Mutations in a Nanobody Against a Microcystis Carrier Domain-Containing Protein

The most distinctive feature of this site is a tryptophan: a large, flat, mostly nonpolar side chain on a helix whose neighbours are largely charged. The target is the carrier domain-containing protein from Microcystis, and the sequence used here may be one domain of it. Carrier domains of this family typically hold their cofactor on a conserved serine. The binder is a nanobody, a single antibody domain that reaches its target mainly through three loops, CDR1, CDR2 and CDR3. Every structure and every outcome below is computed; nothing has been measured.

Target sequence: MTPQDPYRIKLNDLIREGISDPAIVLTADLHLEEDLGIDSLDKWELLARIEKEFNISLGWESLQKVDTVRSLYDIVSDALNNL

Starting nanobody sequence: QVQLVESGGGVVQAGGSLRLSCAASGSEGPELIMAWYRQAPGNVRRLVAAINVVEGGTNYEDSVRGRFTISRDNAENTVSLQMNSLKPEDTAIYYCNVREFDPRRDEFDKSWGQGTQVTVSS

Residues are numbered sequentially along each chain, so the nanobody numbers do not follow an antibody scheme. The tryptophan is Trp44 of the target. Around it lie target residues Ser40, Leu41, Asp42, Glu45, Ala48, Arg49 and Lys52, with a second tryptophan, Trp60, nearby and Asp39 in a loop. The site therefore offers nonpolar surface, acids and bases close together. The starting nanobody has no reliable predicted placement on the target, so its contacts cannot be read. Each variant below is compared with the parent, meaning the best design so far.

1. The first variant carries one mutation, I33F, in CDR1. It comes out far ahead in the prediction and becomes the parent. No trustworthy contact can be assigned to Ile33 in the starting design. Phe33, by contrast, sits against target Leu41, Trp44, Glu45 and Ala48 in a placement that can now be read. A likely reason is that the aromatic ring offers a broad nonpolar surface to a site that has a tryptophan, a leucine and an alanine within reach.

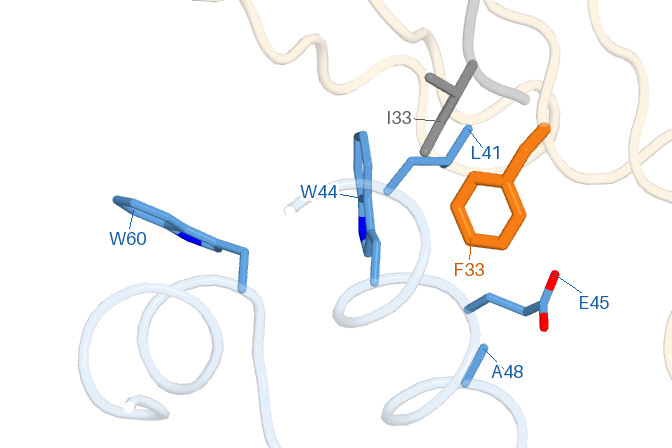
Close-up of I33F with target residues Leu41, Trp44, Glu45, Ala48 and Trp60; the old side chain is gray, the new one orange and the target's residues blue. In every panel, a dashed line is a polar contact in that particular model; the text follows the consensus of the predictions, so the two can differ.

2. The next variant changes CDR3 with N97T. It comes out behind the parent in the prediction, and the parent stays. Asn97 only grazes target Leu41, and Thr97 does the same, so the exchange of one small polar residue for another leaves the local picture almost unchanged. Elsewhere, the side chain of binder Glu55 gains a hydrogen bond to the backbone of target Trp60, which might have been expected to help. The contacts do not explain the loss.

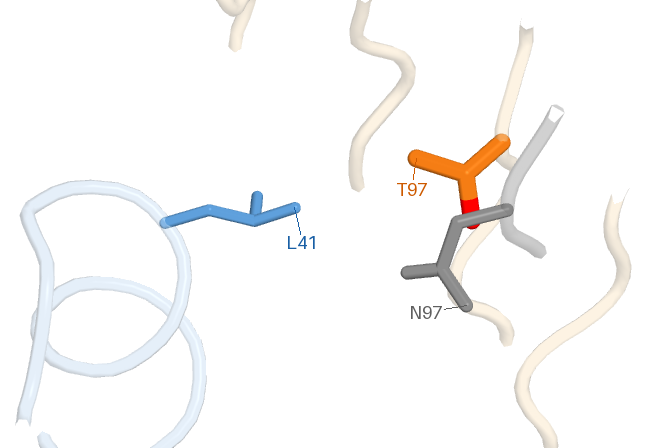
Close-up of N97T with target residue Leu41.

3. F33Y/N97D pairs a CDR1 mutation with one in CDR3. The predicted effect is strongly negative, and the parent is kept. In the parent, Phe33 covers target Leu41, Trp44, Glu45 and Ala48, while Asn97 makes slight contact with Leu41. In the variant the modelled placement is no longer reliable, so neither Tyr33 nor Asp97 can be given a contact. Tyrosine keeps the ring but adds a polar hydroxyl, and aspartate brings negative charge to a site that already has acids; either could be unwelcome. The pair does not show which matters more.

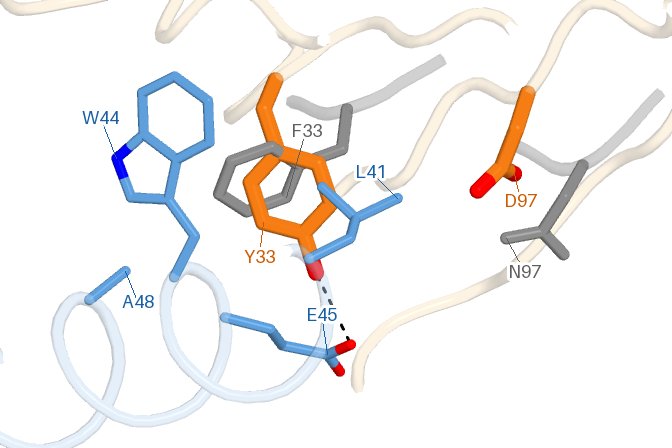
Close-up of F33Y/N97D with target residues Leu41, Trp44, Glu45 and Ala48.

4. L32Y/F101W enlarges two side chains, one in CDR1 and one in CDR3. This variant comes out ahead in the prediction and replaces the parent. Leu32 has no lasting contact with the target, whereas Tyr32 rests against Ala48. Phe101 lies along Lys52, and Trp101 reaches both Lys52 and Arg49. One contact is given up: the salt bridge between binder Asp106 and target Arg49. The larger aromatic side chains probably repay that by covering more of the target, though the two mutations arrive together and their shares cannot be separated.

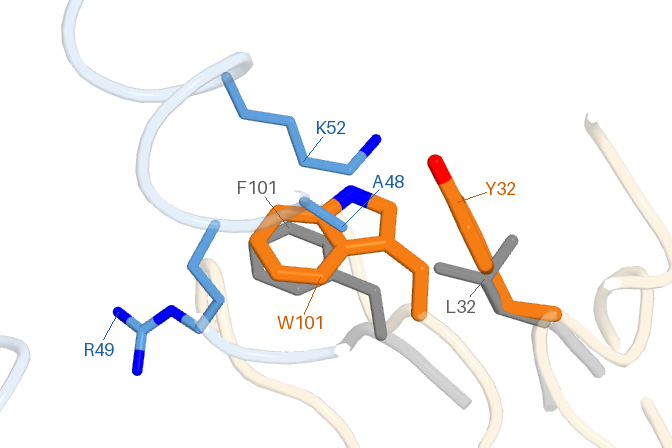
Close-up of L32Y/F101W with target residues Ala48, Arg49 and Lys52.

5. In R99D/F108T, both mutations fall in CDR3. The variant comes out far behind, so the parent remains. Arg99 does two jobs in the parent: it lies against target Leu41 and forms salt bridges with Asp42 and Glu45. Phe108 covers Glu45 and Ala48. With both replaced, the prediction no longer settles on a dependable placement. Asp99 would put a negative charge where the target already has two, which is a plausible cause of trouble, but Thr108 also removes a large aromatic ring, and the two effects are not separated.

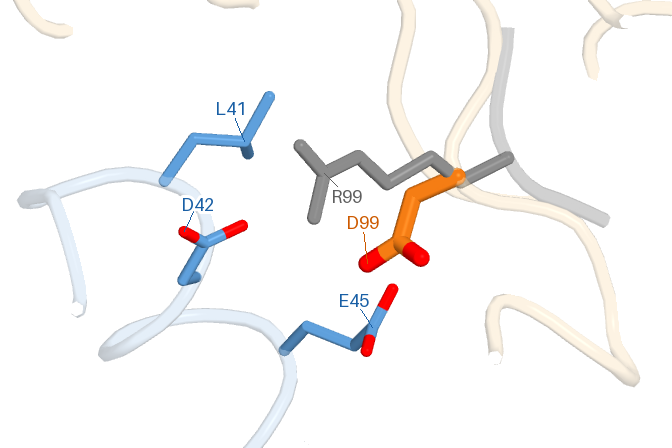
Close-up of R99D, with the variant laid onto the earlier design's pose, and target residues Leu41, Asp42 and Glu45.

6. The same two positions change again in R99Q/F108I. Once more the predicted effect is strongly negative, and the parent holds. Gln99 is polar but uncharged, so it cannot replace the salt bridges that Arg99 makes with target Asp42 and Glu45. Ile108 stays nonpolar but lacks the aromatic ring that Phe108 sets against Glu45 and Ala48. No reliable placement survives. Losing the positive charge is a reasonable suspect, since merely avoiding a negative one does not rescue the design, but the change at 108 remains a possible contributor.

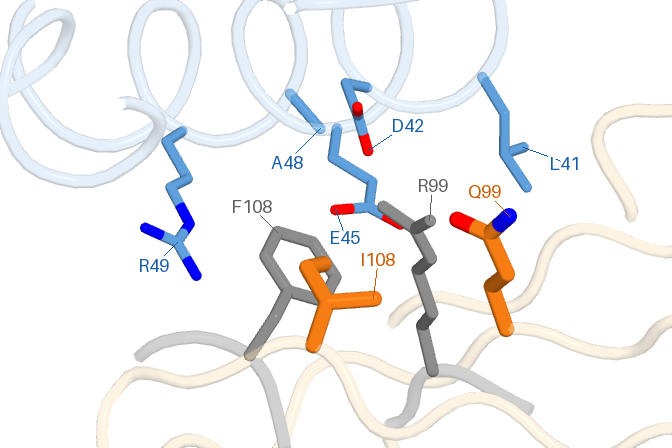
Close-up of R99Q/F108I with target residues Leu41, Asp42, Glu45, Ala48 and Arg49.

7. R99Q returns in the next variant, now with D106G in place of a change at 108. R99Q/D106G also comes out far behind the parent, which is retained. This time the contacts can be read. Gln99 just brushes target Leu41 and Glu45, and the salt bridges to Asp42 and Glu45 are gone. At 106, the parent's aspartate makes a hydrogen bond to target Arg49 through its own backbone; Gly106 keeps only a marginal contact there. The loss of charge at 99 is the more substantial change on paper, although this pair alone cannot prove that it decides the result.

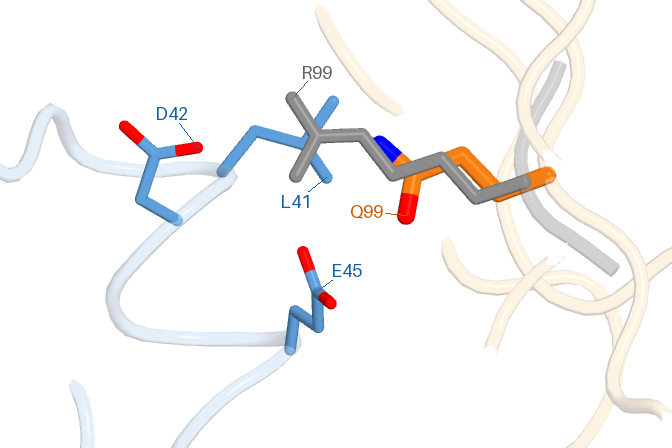
Close-up of R99Q with target residues Leu41, Asp42 and Glu45.

8. W101D/K110H exchanges two CDR3 side chains for quite different ones. In the prediction the variant comes out level with the parent, which therefore stays. Trp101 rests on target Arg49 and Lys52; Asp101 gives up that broad contact but forms a salt bridge with Lys52. Lys110 has a salt bridge with target Glu45, and His110 keeps a hydrogen bond to it. Binder Phe33 loses its contact with Ala48, and binder Leu47, a framework residue, loses Ser40. The new salt bridge may offset some of the lost surface, which would fit an even result.

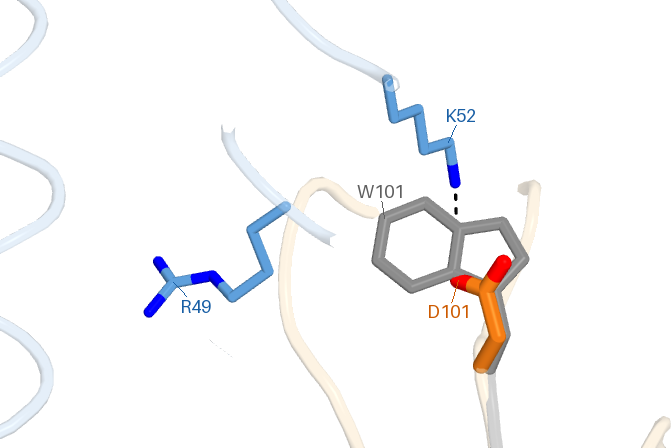
Close-up of W101D with target residues Arg49 and Lys52.

9. R99Y/D106K places a tyrosine and a lysine in CDR3. The variant falls far behind in the prediction, and the parent is unchanged. The parent's Arg99 lies against target Leu41 and bridges to Asp42 and Glu45, while the backbone of Asp106 bonds to Arg49. In the variant, neither new residue has a contact that can be trusted. Tyr99 is large enough to cover surface but has no positive charge to answer the two acids, a likely handicap. Lys106 may add another, because it brings a positive charge towards Arg49.

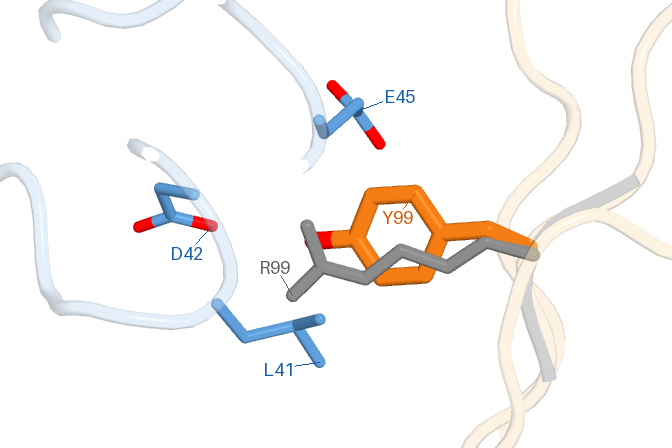
Close-up of R99Y, with the variant laid onto the earlier design's pose, and target residues Leu41, Asp42 and Glu45.

10. N52L/F108L puts a leucine into CDR2 and another into CDR3. The predicted effect is strongly negative, so the parent carries on. The CDR2 side looks better in the model: Asn52 touches only target Trp44, whereas Leu52 reaches Trp44 and Trp60, and binder Glu55 also comes to rest against Trp60. At 108, the phenylalanine covers Glu45 and Ala48; Leu108 covers Glu45 and Arg49, and its backbone takes up a hydrogen bond to Arg49 as that of Asp106 is lost. The missing aromatic ring at 108 may be the cost, but the pairing leaves this uncertain.

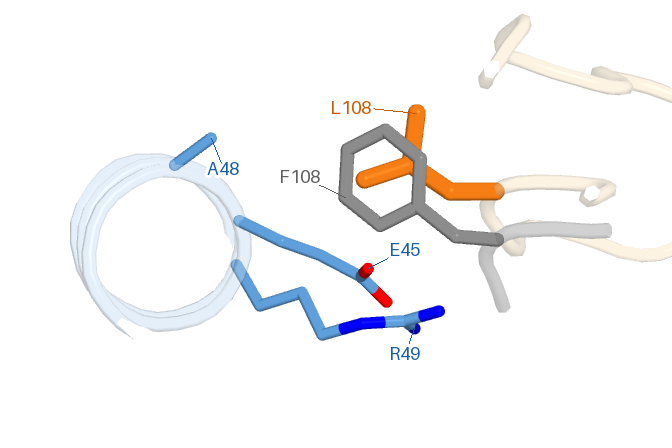
Close-up of F108L with target residues Glu45, Ala48 and Arg49.

11. D106N is tried alone in CDR3. It comes out level with the parent in the prediction, and the parent stays. The backbone of Asp106 makes a hydrogen bond to target Arg49; with Asn106 that bond is absent, and only slight contacts with Arg49 and Glu53 remain. The two side chains are close in size and differ mainly in charge. Since the outcome hardly moves, neither the negative charge nor this hydrogen bond seems essential in the model.

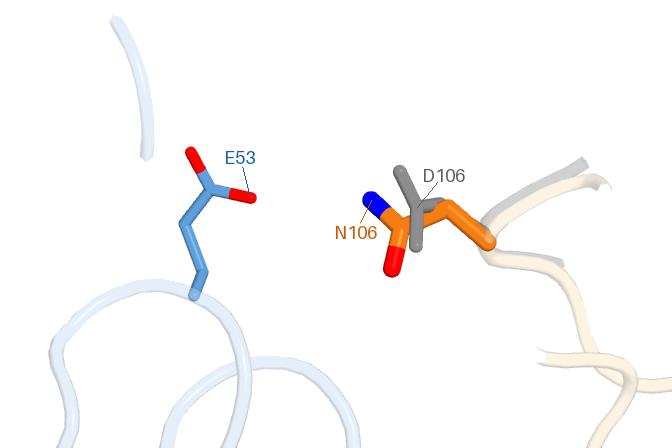
Close-up of D106N with target residue Glu53.

12. E55I/N97S joins a CDR2 mutation to one in CDR3. The variant comes out far behind, leaving the parent in place. Locally, E55I looks attractive: Glu55 sits near target Glu51, a like charge, while Ile55 avoids that and lies against Trp60. Ser97 loses even the faint contact Asn97 has with Leu41. Binder Leu47 gains Asp39, but Phe33 loses Ala48, Ala50 loses Leu41, and Lys110 loses its salt bridge with Glu45. These scattered losses are consistent with the poor result, but the contacts do not show which mutation causes them.

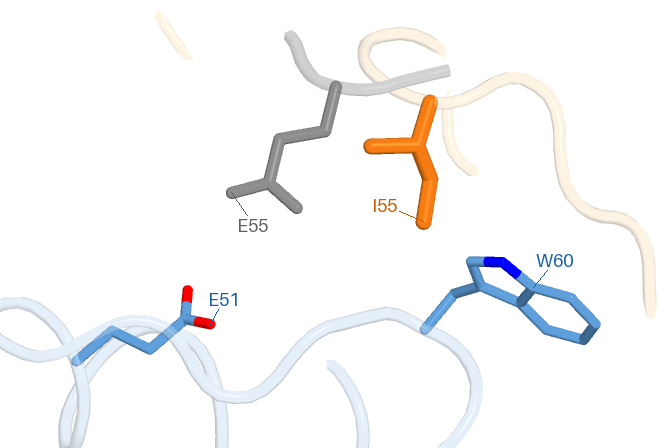
Close-up of E55I with target residues Glu51 and Trp60.

13. A35I/N59R adds bulk at one position in CDR1 and one in CDR2. It also comes out far behind in the prediction, and the parent is retained. Ala35 makes only a slight contact with target Leu41. Asn59 does more, with a hydrogen bond to Ser40 and contact with Trp44. Once both are replaced, the binder has no dependable placement, so the new side chains cannot be assigned partners. Both are much larger than the residues they replace, and a lack of room is a fair guess, though it cannot be pinned to either one.

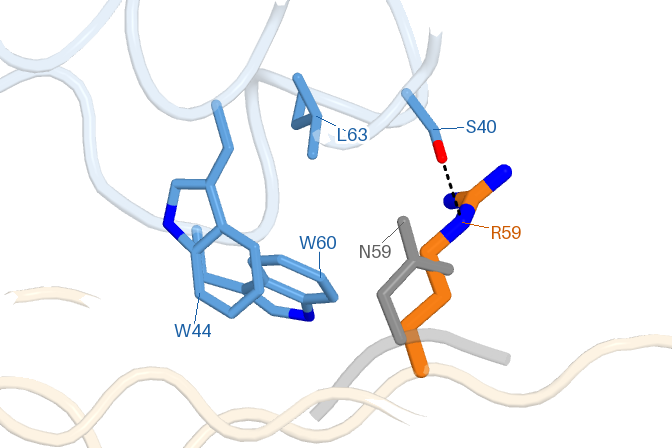
Close-up of N59R with target residues Ser40, Trp44, Trp60 and Leu63.

14. F33I tests position 33 in CDR1 by itself. The predicted effect is strongly negative, and the parent stands. Phe33 touches target Leu41, Trp44, Glu45 and Ala48; Ile33 keeps Leu41 and Trp44 and adds Trp60, but lets go of Glu45 and Ala48. Binder Phe108 gains Trp44, while Tyr32 loses Ala48 and Asn52 loses Trp44. The nearby like charges of binder Glu55 and target Glu51 also move apart. Isoleucine is nonpolar too, so greasiness alone appears insufficient; the broader aromatic ring probably matters. Here the outcome belongs to a single mutation.

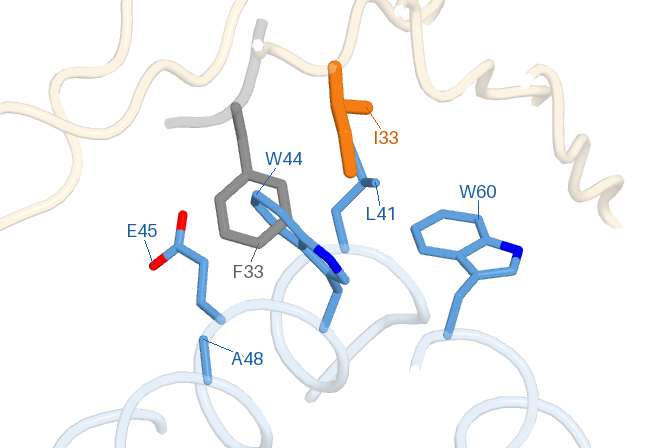
Close-up of F33I with target residues Leu41, Trp44, Glu45, Ala48 and Trp60.

15. N52M/K110H changes one residue in CDR2 and one in CDR3. The variant comes out ahead in the prediction and becomes the new parent. Asn52 touches target Trp44 alone, whereas Met52 lies against both Trp44 and Trp60. His110 exchanges Lys110's salt bridge with Glu45 for a hydrogen bond and close contact with the same residue. Phe33 moves from Ala48 to Trp60, Leu47 gains Asp39, and Glu55 leaves the vicinity of Glu51 to hydrogen-bond with Trp60. The backbone bond from Asp106 to Arg49 is lost. Methionine's long nonpolar side chain suits two tryptophans, a probable part of the gain, but the credit is shared with K110H.

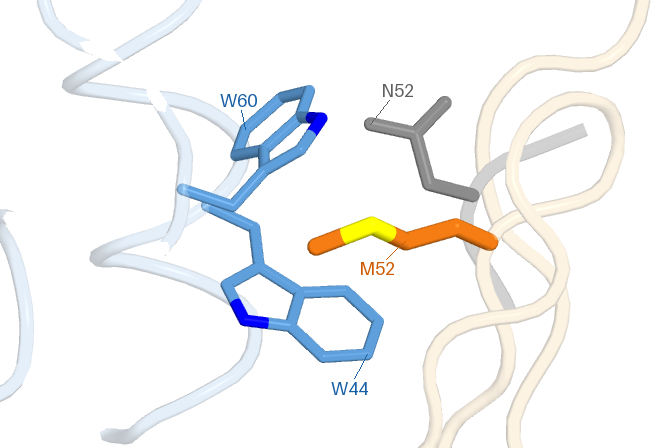
Close-up of N52M with target residues Trp44 and Trp60.

16. G57A/E107R alters one residue in CDR2 and one in CDR3. The prediction puts the variant level with the parent, which stays. Gly57 makes only a marginal contact with target Trp44, and so does Ala57. Glu107 has no lasting contact with the target, and Arg107 finds none either, despite the reversal of charge. Both positions seem to lie at or beyond the edge of the interface, which would explain why little changes.

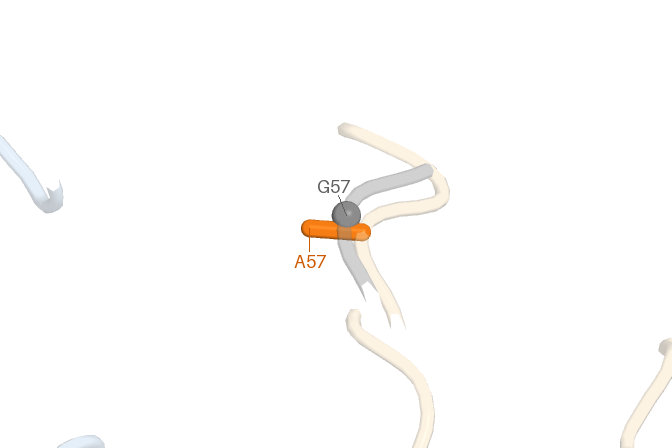
Close-up of G57A, with no target residue close enough to be drawn.

17. D106N/E107R changes two neighbours in CDR3. It, too, comes out level in the prediction, and the parent is kept. Asp106 now has only a slight contact with target Arg49; Asn106 has similarly slight ones with Arg49 and Glu53. Arg107, like Glu107, reaches nothing steadily. Binder Trp101 regains contact with Arg49, but without a visible benefit to the outcome. Weak contacts before and after fit the flat result.

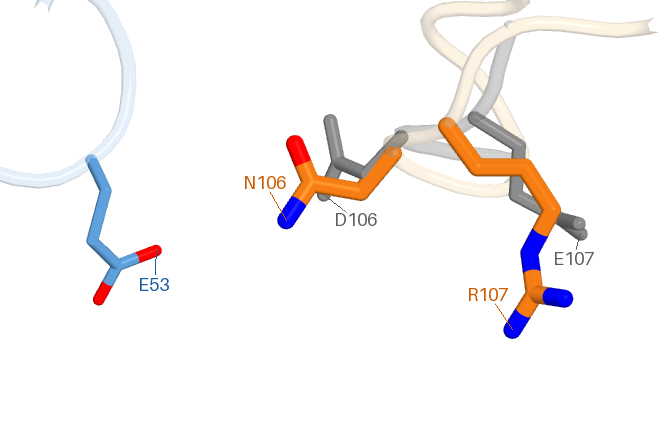
Close-up of D106N/E107R with target residue Glu53.

18. F33V/A50P alters CDR1 and CDR2 together. The variant comes out far behind, and the parent remains. Phe33 spans target Leu41, Trp44, Glu45 and Trp60, while the smaller Val33 holds only Leu41 and Trp44. Ala50 lies against Leu41 and Trp44; Pro50 merely skims Leu41. Binder Phe108 gains Trp44, but Glu55 loses its hydrogen bond to Trp60 and Asn59 loses Trp44. Reduced nonpolar coverage at 33 is a likely contributor, and the proline may add to the damage.

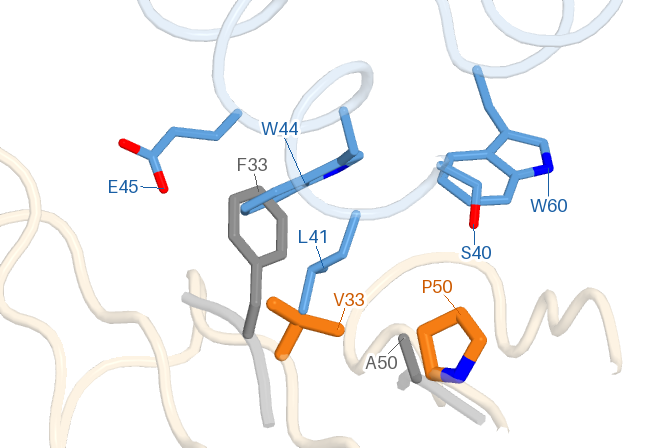
Close-up of F33V/A50P with target residues Ser40, Leu41, Trp44, Glu45 and Trp60.

19. F33S/N97K makes one CDR1 residue small and polar and gives CDR3 an extra positive charge. The predicted effect is strongly negative, and the parent is not replaced. Ser33 touches target Leu41 and Glu45 and hydrogen-bonds to Glu45, but loses both tryptophans. Lys97 gains a salt bridge with Asp39 and contact with Leu41. The whole binder shifts: Ala35 now meets Leu41, and Tyr37 trades its contacts with Asp39 for hydrogen bonds to Ser40 and the backbone of Leu41, while Leu47 also loses Asp39. The new polar contacts apparently do not make up for the lost aromatic surface, though the shift blurs the cause.

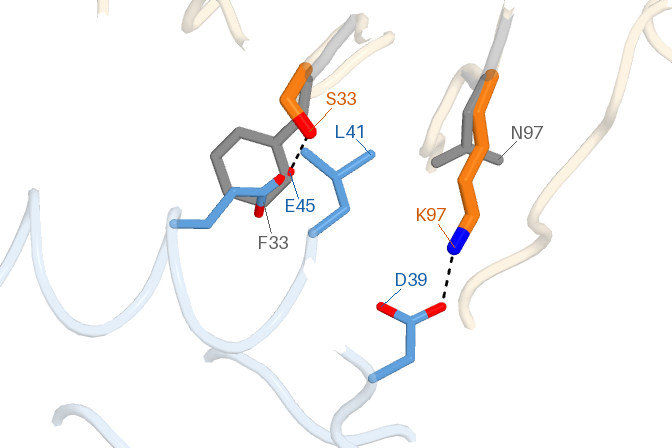
Close-up of F33S/N97K, with the old binder laid onto the new pose, and target residues Asp39, Leu41 and Glu45.

The best design overall is the N52M/K110H variant, which also carries I33F, L32Y and F101W from earlier steps. It comes out far ahead of the starting nanobody in the prediction, and its modelled placement is a confident one.

Final nanobody sequence: QVQLVESGGGVVQAGGSLRLSCAASGSEGPEYFMAWYRQAPGNVRRLVAAIMVVEGGTNYEDSVRGRFTISRDNAENTVSLQMNSLKPEDTAIYYCNVREWDPRRDEFDHSWGQGTQVTVSS

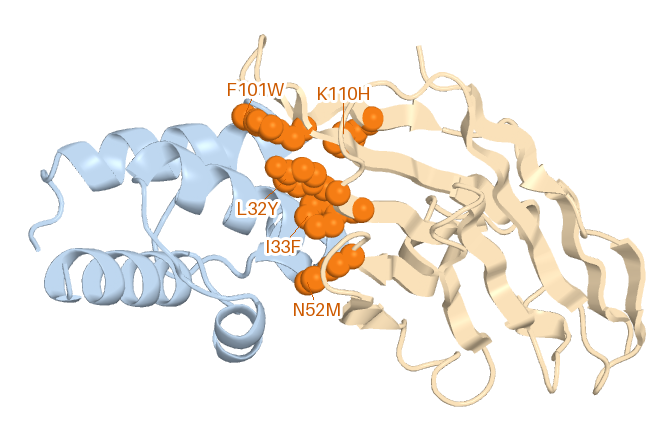
The whole final complex, with the target pale blue, the binder pale orange and the side chains that differ from the start shown as orange spheres.

What this target wants from a binder, as far as the predictions go, is an aromatic centre flanked by well-placed charge. Position 33 gives the clearest lesson. Phenylalanine is favored there, against target Leu41, Trp44, Glu45 and Trp60; isoleucine alone costs a great deal, and tyrosine, valine and serine all appear in variants that fall far behind. Position 99 favors arginine, which answers Asp42 and Glu45 while covering Leu41. Aspartate, glutamine and tyrosine all coincide with large losses, always alongside a second mutation.

Position 108 favors phenylalanine over threonine, isoleucine or leucine, with the same reservation about paired changes. Position 52 appears to suit a long nonpolar side chain that can meet Trp44 and Trp60. Methionine is in the best design, whereas leucine was seen only beside a damaging combination. Histidine at 110 is compatible with Glu45, and tyrosine at 32 and tryptophan at 101 belong to a favorable pair, but none of these has been tested alone. Aspartate at 101 also gives an even result when paired with K110H.

The predictions advise caution with added bulk at 35 and 59, proline at 50 and changes at 97, where threonine alone does worse. Replacing Glu55 with isoleucine is also doubtful, despite its appealing contact with Trp60. Positions 57, 106 and 107 tolerate some changes and offer little leverage. Binder Tyr37 and Leu47 contribute contacts around Asp39, Ser40 and Leu41 but were never varied, so their importance remains open.